Side-chain swaps in an antibody Fv against a RelE/StbE family toxin

The target was a bacterial addiction module toxin of the RelE/StbE family: MNRDIVWTTQFKKDYKLALKRHLNIDLLDDIIRALSRGETLPEKNKDHALSGDWIGHRECHIQPDWLLVYRIEDDVLVLTLARTGTHSDLFGK

The starting Fv, with its heavy chain (HC) and light chain (LC) each numbered sequentially: VH: EVQLVQSGAEVKKPGSSVKVSCKASGYTFSNAYFSWVRQAPGQGLEWMGEILPLLDTTYYAQKFQGRVTITADESTSTAYMELSSLRSEDTAVYYCARFGNQKGKPKEYWGQGTLVTVSS VL: NFMLTQPHSVSESPGKTVTISCTRSSGKISSKYVQWYQQRPGSAPTTVIYRNGQRASGVPDRFSGSIDSSSNSASLTISGLKTEDEADYYCQSVDSSTGSDVFGGGTKLTVL

A model of the two together, with the target as the first chain:
Amino acid sequence: MNRDIVWTTQFKKDYKLALKRHLNIDLLDDIIRALSRGETLPEKNKDHALSGDWIGHRECHIQPDWLLVYRIEDDVLVLTLARTGTHSDLFGK
Amino acid sequence: EVQLVQSGAEVKKPGSSVKVSCKASGYTFSNAYFSWVRQAPGQGLEWMGEILPLLDTTYYAQKFQGRVTITADESTSTAYMELSSLRSEDTAVYYCARFGNQKGKPKEYWGQGTLVTVSS
Amino acid sequence: NFMLTQPHSVSESPGKTVTISCTRSSGKISSKYVQWYQQRPGSAPTTVIYRNGQRASGVPDRFSGSIDSSSNSASLTISGLKTEDEADYYCQSVDSSTGSDVFGGGTKLTVL
């Protein structure tokens, strides 16, 4: 049993940009698959909750300067993919 | 309610290819992984690979790498598995399965299976 | 790469309890979730347990799943055994190094 995966219009743009930057997209896809299965990410991914404008979302590091922002709603078994990219891309300077 | 309907049984010669279809009814086709699992007569389950149509992301078992291609057509809600360079050992029932949920309820669906017979 | 090893067959009388083991050959059993499938002859498999111990919809509470780190194994336990429980049972987990799903070899449960 997996969480259903939902993405935002902005995530679709972010994903395409990651492809154009020749980032190793397999790393992102592997994390998405693990999250969909309800698995805990390794410590290297520095998975943590966000606050402020991103309350209810989580962030993990695909690589040191490549982030995934996501949300889990386990009452409906949904994984929402919100953003991916560098810290500058997602949060500004 | 989601149903997975697979294409009909096939008889193939060694060296040829087979393409099995799996049509899903419903709007949640792209949001879940669709897996292909085969079972030779009297044998256990063998995972071949899967696709997440939303991201067009595929995973293949190492045993089938280079011989299997899994694709999806979101417009028809249909997943496909193509196995090339067929051998007699590829004789099996081929299942597709959806391992997501439906409208926030955990639900698994399996196709009815497609018998592929490879014989000279 | 790892294997999931199950006993080839188990049998027990109605009303009794049976446990089917699933031992992981390398890496920790606890590192990835384990699912359990039931398959009757001529039918597609159905999930009975997901995420180590969660019952799928419609599965009786006499079915349970557990993890044992000391033996590096998962277990499916069926209490109050009924003749309709006679089937093949498969455990399944994920090999993150190859991205593959791994099934155990299957266990034929006979209810005598």

All structures and outcomes were computed, and none was measured by experiment.

1. The predicted affinity of the LC Y33->T variant, set against the starting design, came out ahead. In CDR-L1, the tyrosine had rested against target G38 and E39 and hydrogen-bonded to the G38 backbone. The smaller threonine made no lasting contact, and HC T57 lost its hydrogen bond to target D29, so the contacts did not explain the gain. This variant became the running best.

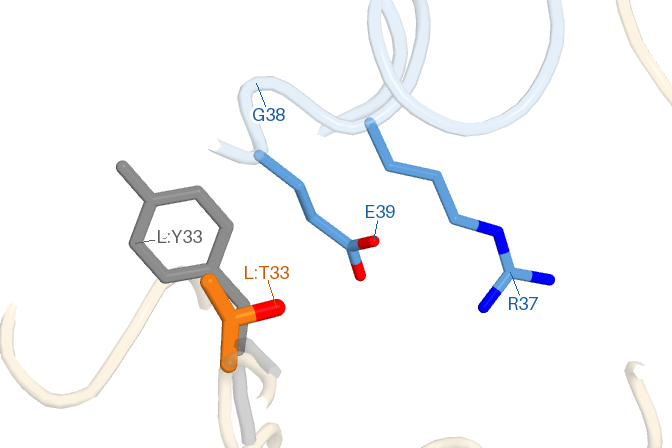
LC Y33->T beside target R37, G38 and E39, with the old side chain in gray, the new one in orange and target residues in blue. The close-ups each come from a single predicted structure, whose polar contacts are dashed; the discussion ignores those that don't recur across predictions.

2. The computed verdict on HC F99->N with HC G100->Q was a probable large loss in affinity. Both original CDR-H3 residues had only grazed the target's N-terminal segment, and the variant could not be placed reliably. Losing an aromatic ring and a flexible glycine may have reshaped the loop, but neither swap could be blamed separately.

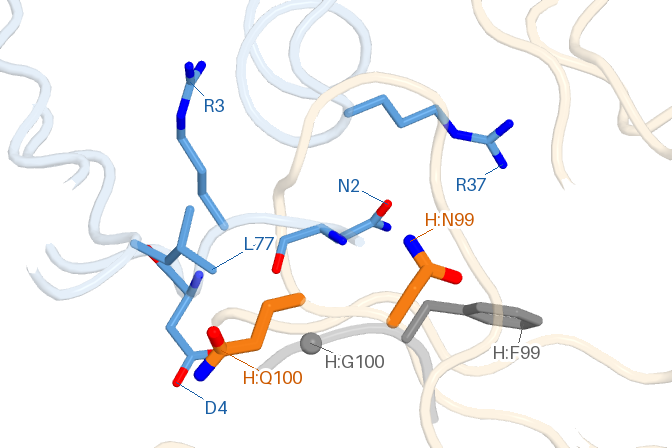
HC F99->N and G100->Q, laid onto the earlier pose, with target N2, R3, D4, R37 and L77.

3. The HC F99->L variant was compared with the running best, and its predicted binding was judged far worse. Leucine packed along target M1 through D4, where phenylalanine had only brushed N2, and LC R51 gained a salt bridge to target D74. However, HC N31 and the HC N101 backbone lost contacts with target D4, and HC Y59 lost its bond to the target D30 backbone. The new packing apparently came at the expense of more useful interactions.

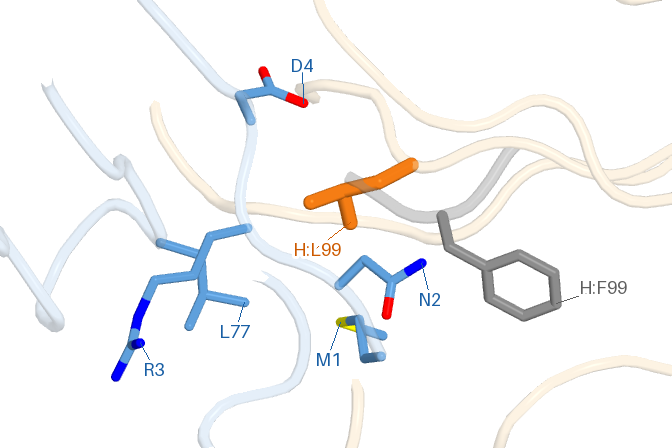
HC F99->L with target M1, N2, R3, D4 and L77, the old binder laid onto the new pose.

4. With HC G100->T, the modelled association with the target seemed to deteriorate. Threonine hydrogen-bonded to target D4, which glycine had scarcely reached. Yet D4 lost its salt bridge with HC R98, a hydrogen bond from HC N101 and its packing with HC N31. Despite new contacts elsewhere, the branched side chain probably disturbed the network around this aspartate.

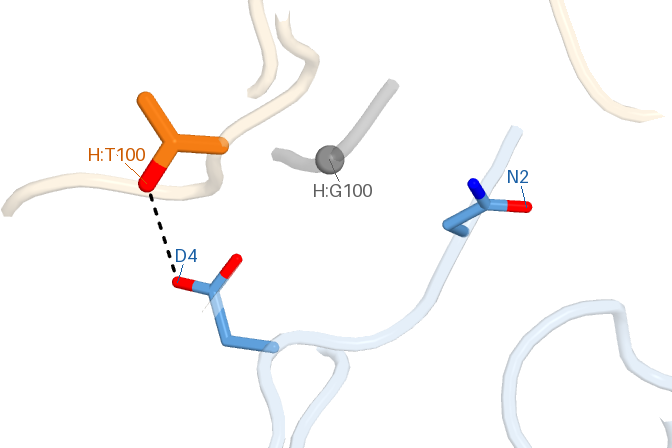
HC G100->T beside target N2 and D4.

5. As a result of HC R98->Q and HC N101->L, predicted affinity was lost. The arginine had paired with target D4, and the asparagine had hydrogen-bonded to D4 and the L77 backbone. The Fv now adopted a different pose, with glutamine making no stable contact and leucine lying against target N24 and I25. Removing both polar partners of D4 together plausibly released CDR-H3 from its site.

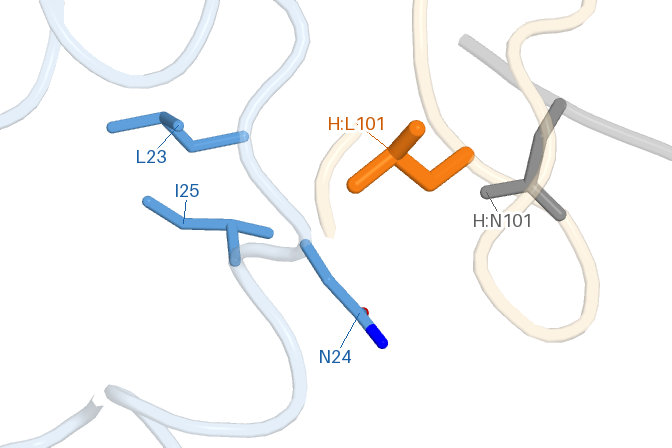
HC N101->L with target L23, N24 and I25, the old binder laid onto the new pose.

6. The predicted affinity of the variant with HC L55->S, Y59->A and G104->A came out behind the running best. In CDR-H2, serine kept leucine's contact with target W7 but not with Y15 or I32, and HC A59 gave up tyrosine's hydrogen bonds to target D29 and D30. HC A104, in CDR-H3, merely skimmed target V76, while HC N101 lost its bonds to target D4. Trimming CDR-H2 was a plausible cause, though the swaps were not separated.

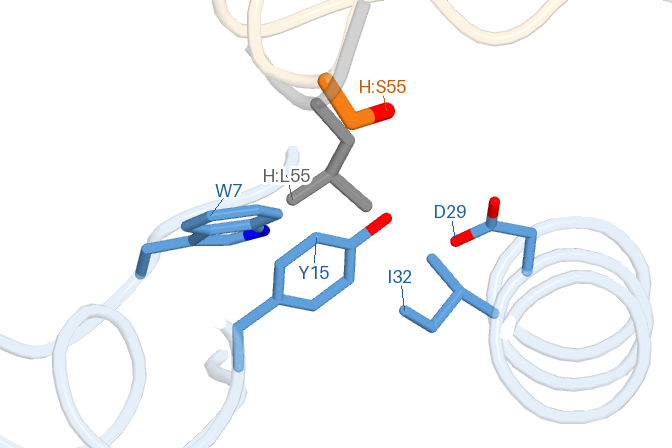
HC L55->S beside target W7, Y15, D29 and I32.

7. For HC N31->R, HC L54->M and LC Y50->F, the prediction was a probable loss in affinity. HC N31 and L54 had lain along the target strand from D4 to W7, and the framework residue LC Y50 against target M1. In a different pose, the arginine paired with target D29 but approached the like-charged R33, while methionine met target Y15 and phenylalanine target H22. These contacts apparently did not make up for the original ones.

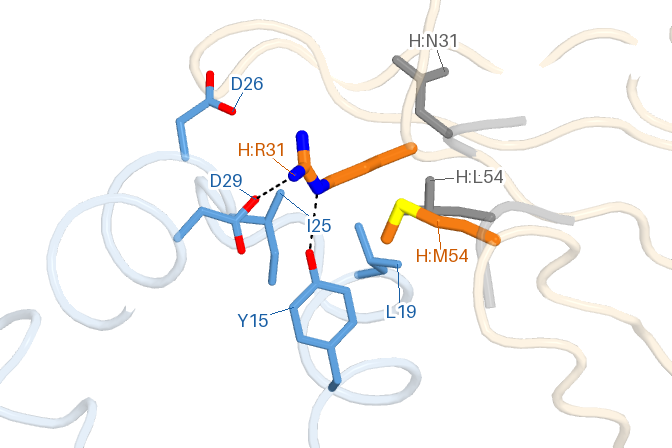
HC N31->R and L54->M with target Y15, L19, I25, D26 and D29, the old binder laid onto the new pose.

8. The variant with HC D56->G and HC R98->H was weighed against the running best, and its predicted binding was judged better. HC position 56 had no persistent target contact before or after, and histidine gave up the salt bridge to target D4. HC N31 gained a hydrogen bond to the target I5 backbone, though packing on target D4 and I32 was reduced. Glycine may have relaxed CDR-H2, but the contacts offered no clear explanation. Both swaps were carried forward.

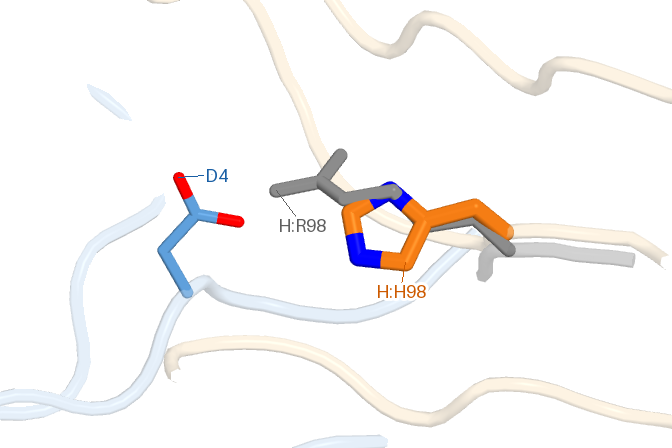
HC R98->H beside target D4.

9. With HC L54->I, Y59->W and G104->F, the modelled association seemed to deteriorate sharply. HC L54 had packed against target I5 and W7, HC Y59 had engaged target D29, D30 and R33, and HC G104 had skirted target D75 to L77. No dependable pose emerged for the variant. The altered branching or the bulkier rings may not have fitted, but no single cause could be assigned.

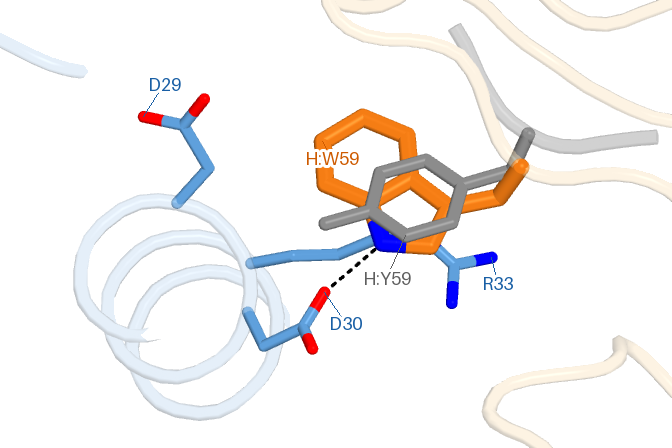
HC Y59->W beside target D29, D30 and R33.

10. As a result of HC F99->L and LC T33->Y, much predicted affinity was lost. Leucine settled against target N2 and tyrosine against target G38, where their predecessors had made only glancing contact. Elsewhere, HC L54 came away from target I5 and LC T47 from target M1. Closer contact at the swapped positions may have cost hydrophobic packing at others.

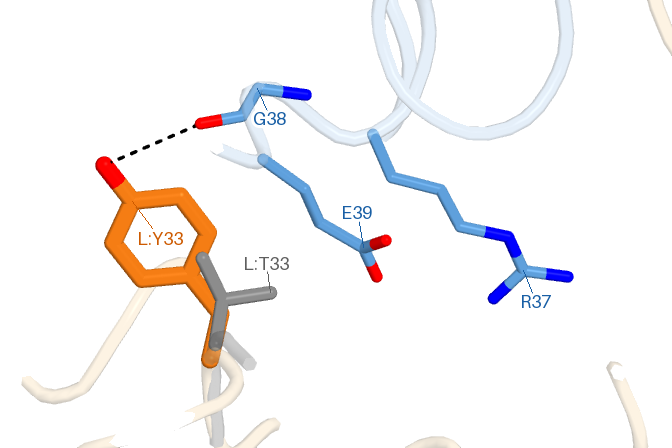
LC T33->Y beside target R37, G38 and E39.

11. Set against the running best, the predicted affinity of the variant with HC Y59->F, LC R51->N and LC V94->N came out far behind. The pose shifted, and phenylalanine, lacking tyrosine's hydroxyl, left target D29, D30 and R33 to graze K12. LC N94 lost valine's packing on target R37, and CDR-H3 loosened at target M1 and D4. Any relief from removing LC R51 near the like-charged target R3 seemed to be outweighed.

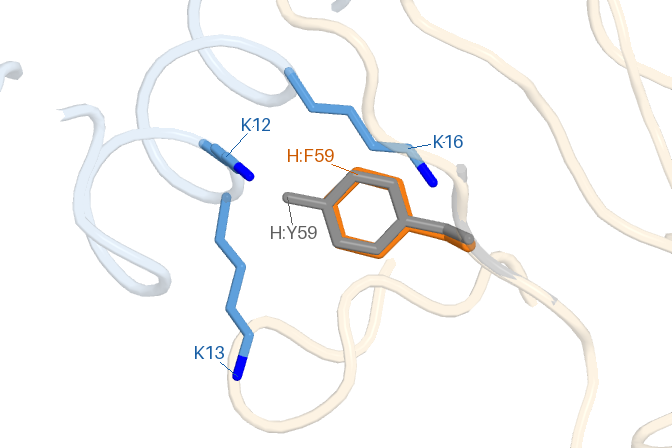
HC Y59->F with target K12, K13 and K16, the old binder laid onto the new pose.

12. The computed reading on LC T33->Y alone was probably no real difference in affinity. Tyrosine recovered its packing on target G38 and E39 and its bond to the G38 backbone, but this brought no advantage, so threonine stayed. The neutral result also pointed to HC F99->L as the likelier source of the loss in variant 10.

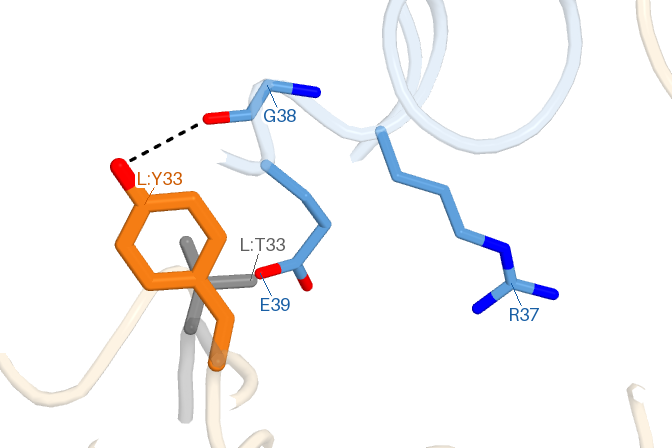
LC T33->Y with target R37, G38 and E39.

13. The HC Y59->E variant was assessed against the running best, and its predicted binding was judged far worse. Tyrosine had hydrogen-bonded to target D29 and D30 while leaning on R33. Glutamate instead formed a salt bridge with target K16 in a different pose. A carboxylate was probably unwelcome beside those aspartates, and it offered no ring to lie against the arginine.

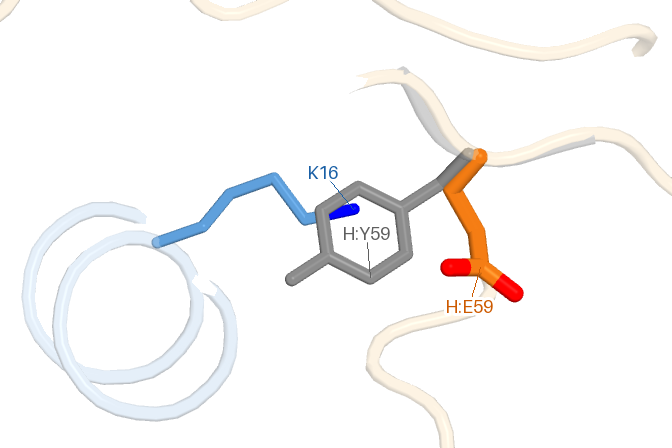
HC Y59->E with target K16, the old binder laid onto the new pose.

14. With HC H98->R, HC F99->L and LC Q54->K, the modelled association seemed to improve greatly. Arginine restored the salt bridge to target D4, and leucine packed against target N2 with a hydrogen bond between their backbones. HC Y33, N101 and E108 gained bonds to the target backbone at R33, N2 and M1, respectively. This design differed from variant 3 only by HC G56 and LC K54, neither in steady contact with the target, which suggested that leucine's value depended on indirect effects of its background. All three swaps entered the running best.

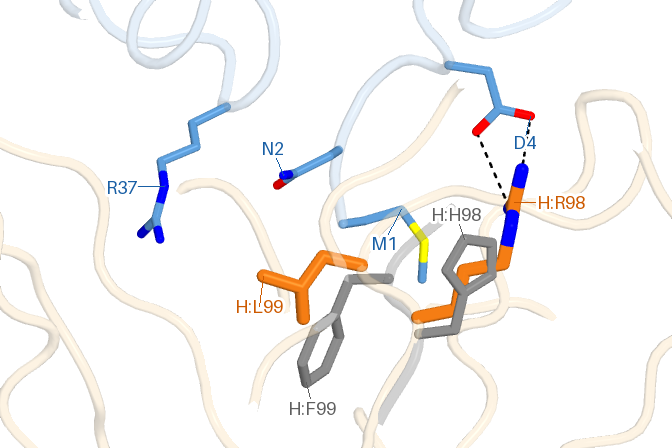
HC H98->R and F99->L beside target M1, N2, D4 and R37.

15. As a result of HC N31->Y, predicted affinity fell steeply. This CDR-H1 position kept its backbone hydrogen bond with target I5 but no longer packed against D4 and I5. HC Y33, HC E108 and LC T33 also lost hydrogen bonds to the target, although LC K32 gained a salt bridge with target E39. The ring was probably too large to sit where asparagine had.

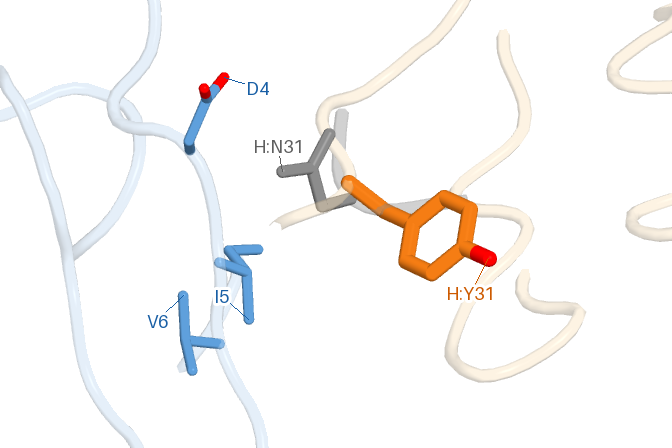
HC N31->Y beside target D4, I5 and V6.

16. The predicted affinity of the variant with HC K105->R, P106->L and K107->P came out far behind the running best. HC P106 had nestled against target M1 and L77, while its flanking lysines hardly touched the target. None of the replacements reproduced that packing, and HC N101 lost hydrogen bonds to target D4 and L77 as other CDR-H3 residues formed new ones. Moving the proline may have rearranged the loop, though no swap was tested alone.

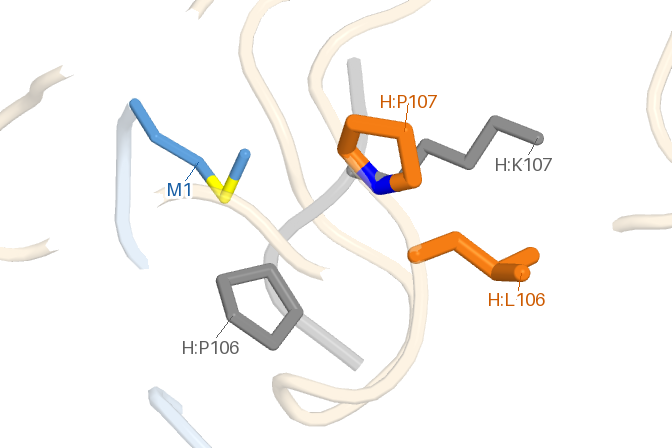
HC P106->L and K107->P with target M1, the old binder laid onto the new pose.

17. For HC R98->F, the prediction was a probable large loss in affinity. Phenylalanine could not replace the salt bridge to target D4, and hydrogen bonds from HC Y33, T57 and L99 disappeared as well. Histidine had been tolerated here in variant 8, so arginine may have mattered especially beside HC L99, or the phenyl ring may simply have fitted poorly.

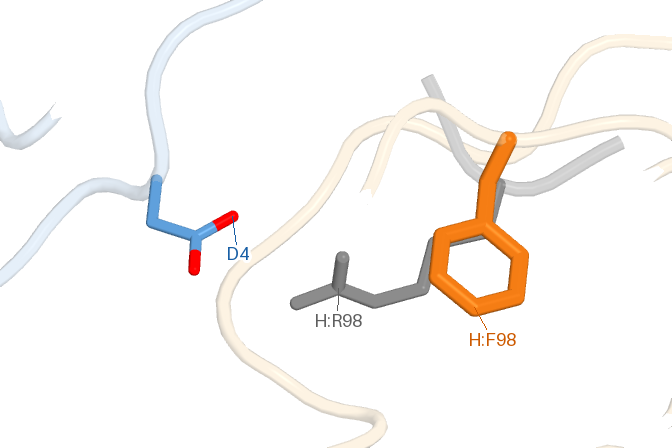
HC R98->F beside target D4.

The overall best was variant 14, which was predicted to bind far better than the start and differed from it by HC D56->G, HC F99->L, LC Y33->T and LC Q54->K: VH: EVQLVQSGAEVKKPGSSVKVSCKASGYTFSNAYFSWVRQAPGQGLEWMGEILPLLGTTYYAQKFQGRVTITADESTSTAYMELSSLRSEDTAVYYCARLGNQKGKPKEYWGQGTLVTVSS VL: NFMLTQPHSVSESPGKTVTISCTRSSGKISSKTVQWYQQRPGSAPTTVIYRNGKRASGVPDRFSGSIDSSSNSASLTISGLKTEDEADYYCQSVDSSTGSDVFGGGTKLTVL

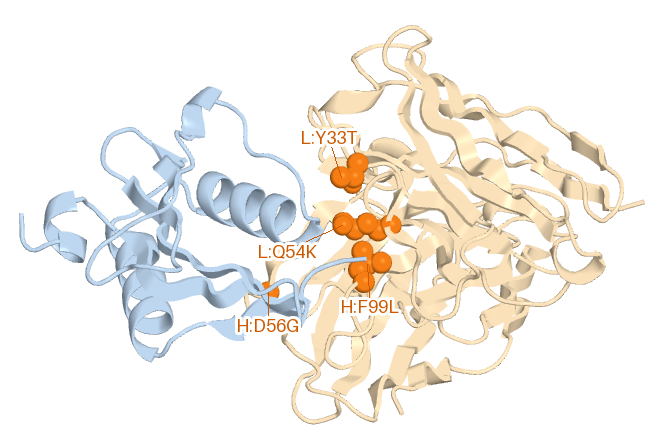
The whole final complex, with the target in pale blue, the binder in pale orange and side chains that differ from the start as orange spheres.

The predictions favored a binder that held the target's N-terminal segment and strand together with the helix bearing D29 to R37. Target D4 was best served by a positive charge at HC R98 and a hydrogen-bonding amide at HC N101, with a compact HC N31 alongside and glycine at HC 100. Hydrophobic side chains at HC L52, L54 and L55 covered target I5, W7 and Y15, and HC P106 fitted against target M1 and L77.

On the helix, the predictions favored tyrosine at HC 59, offering hydrogen bonds to target D29 and D30 and a ring for R33. Acidic HC E50 paired with target R33 and R37, and LC D101 with R37. LC position 33 accepted threonine or tyrosine, whereas HC L99 was favored only in the company of HC R98, HC G56 and LC K54.

The predictions disfavored an acid at HC 59, bulk at HC 31 and phenylalanine at HC 98, along with combinations that trimmed CDR-H2 or moved the CDR-H3 proline. Added contacts at a swapped position often failed to help when established ones elsewhere were lost.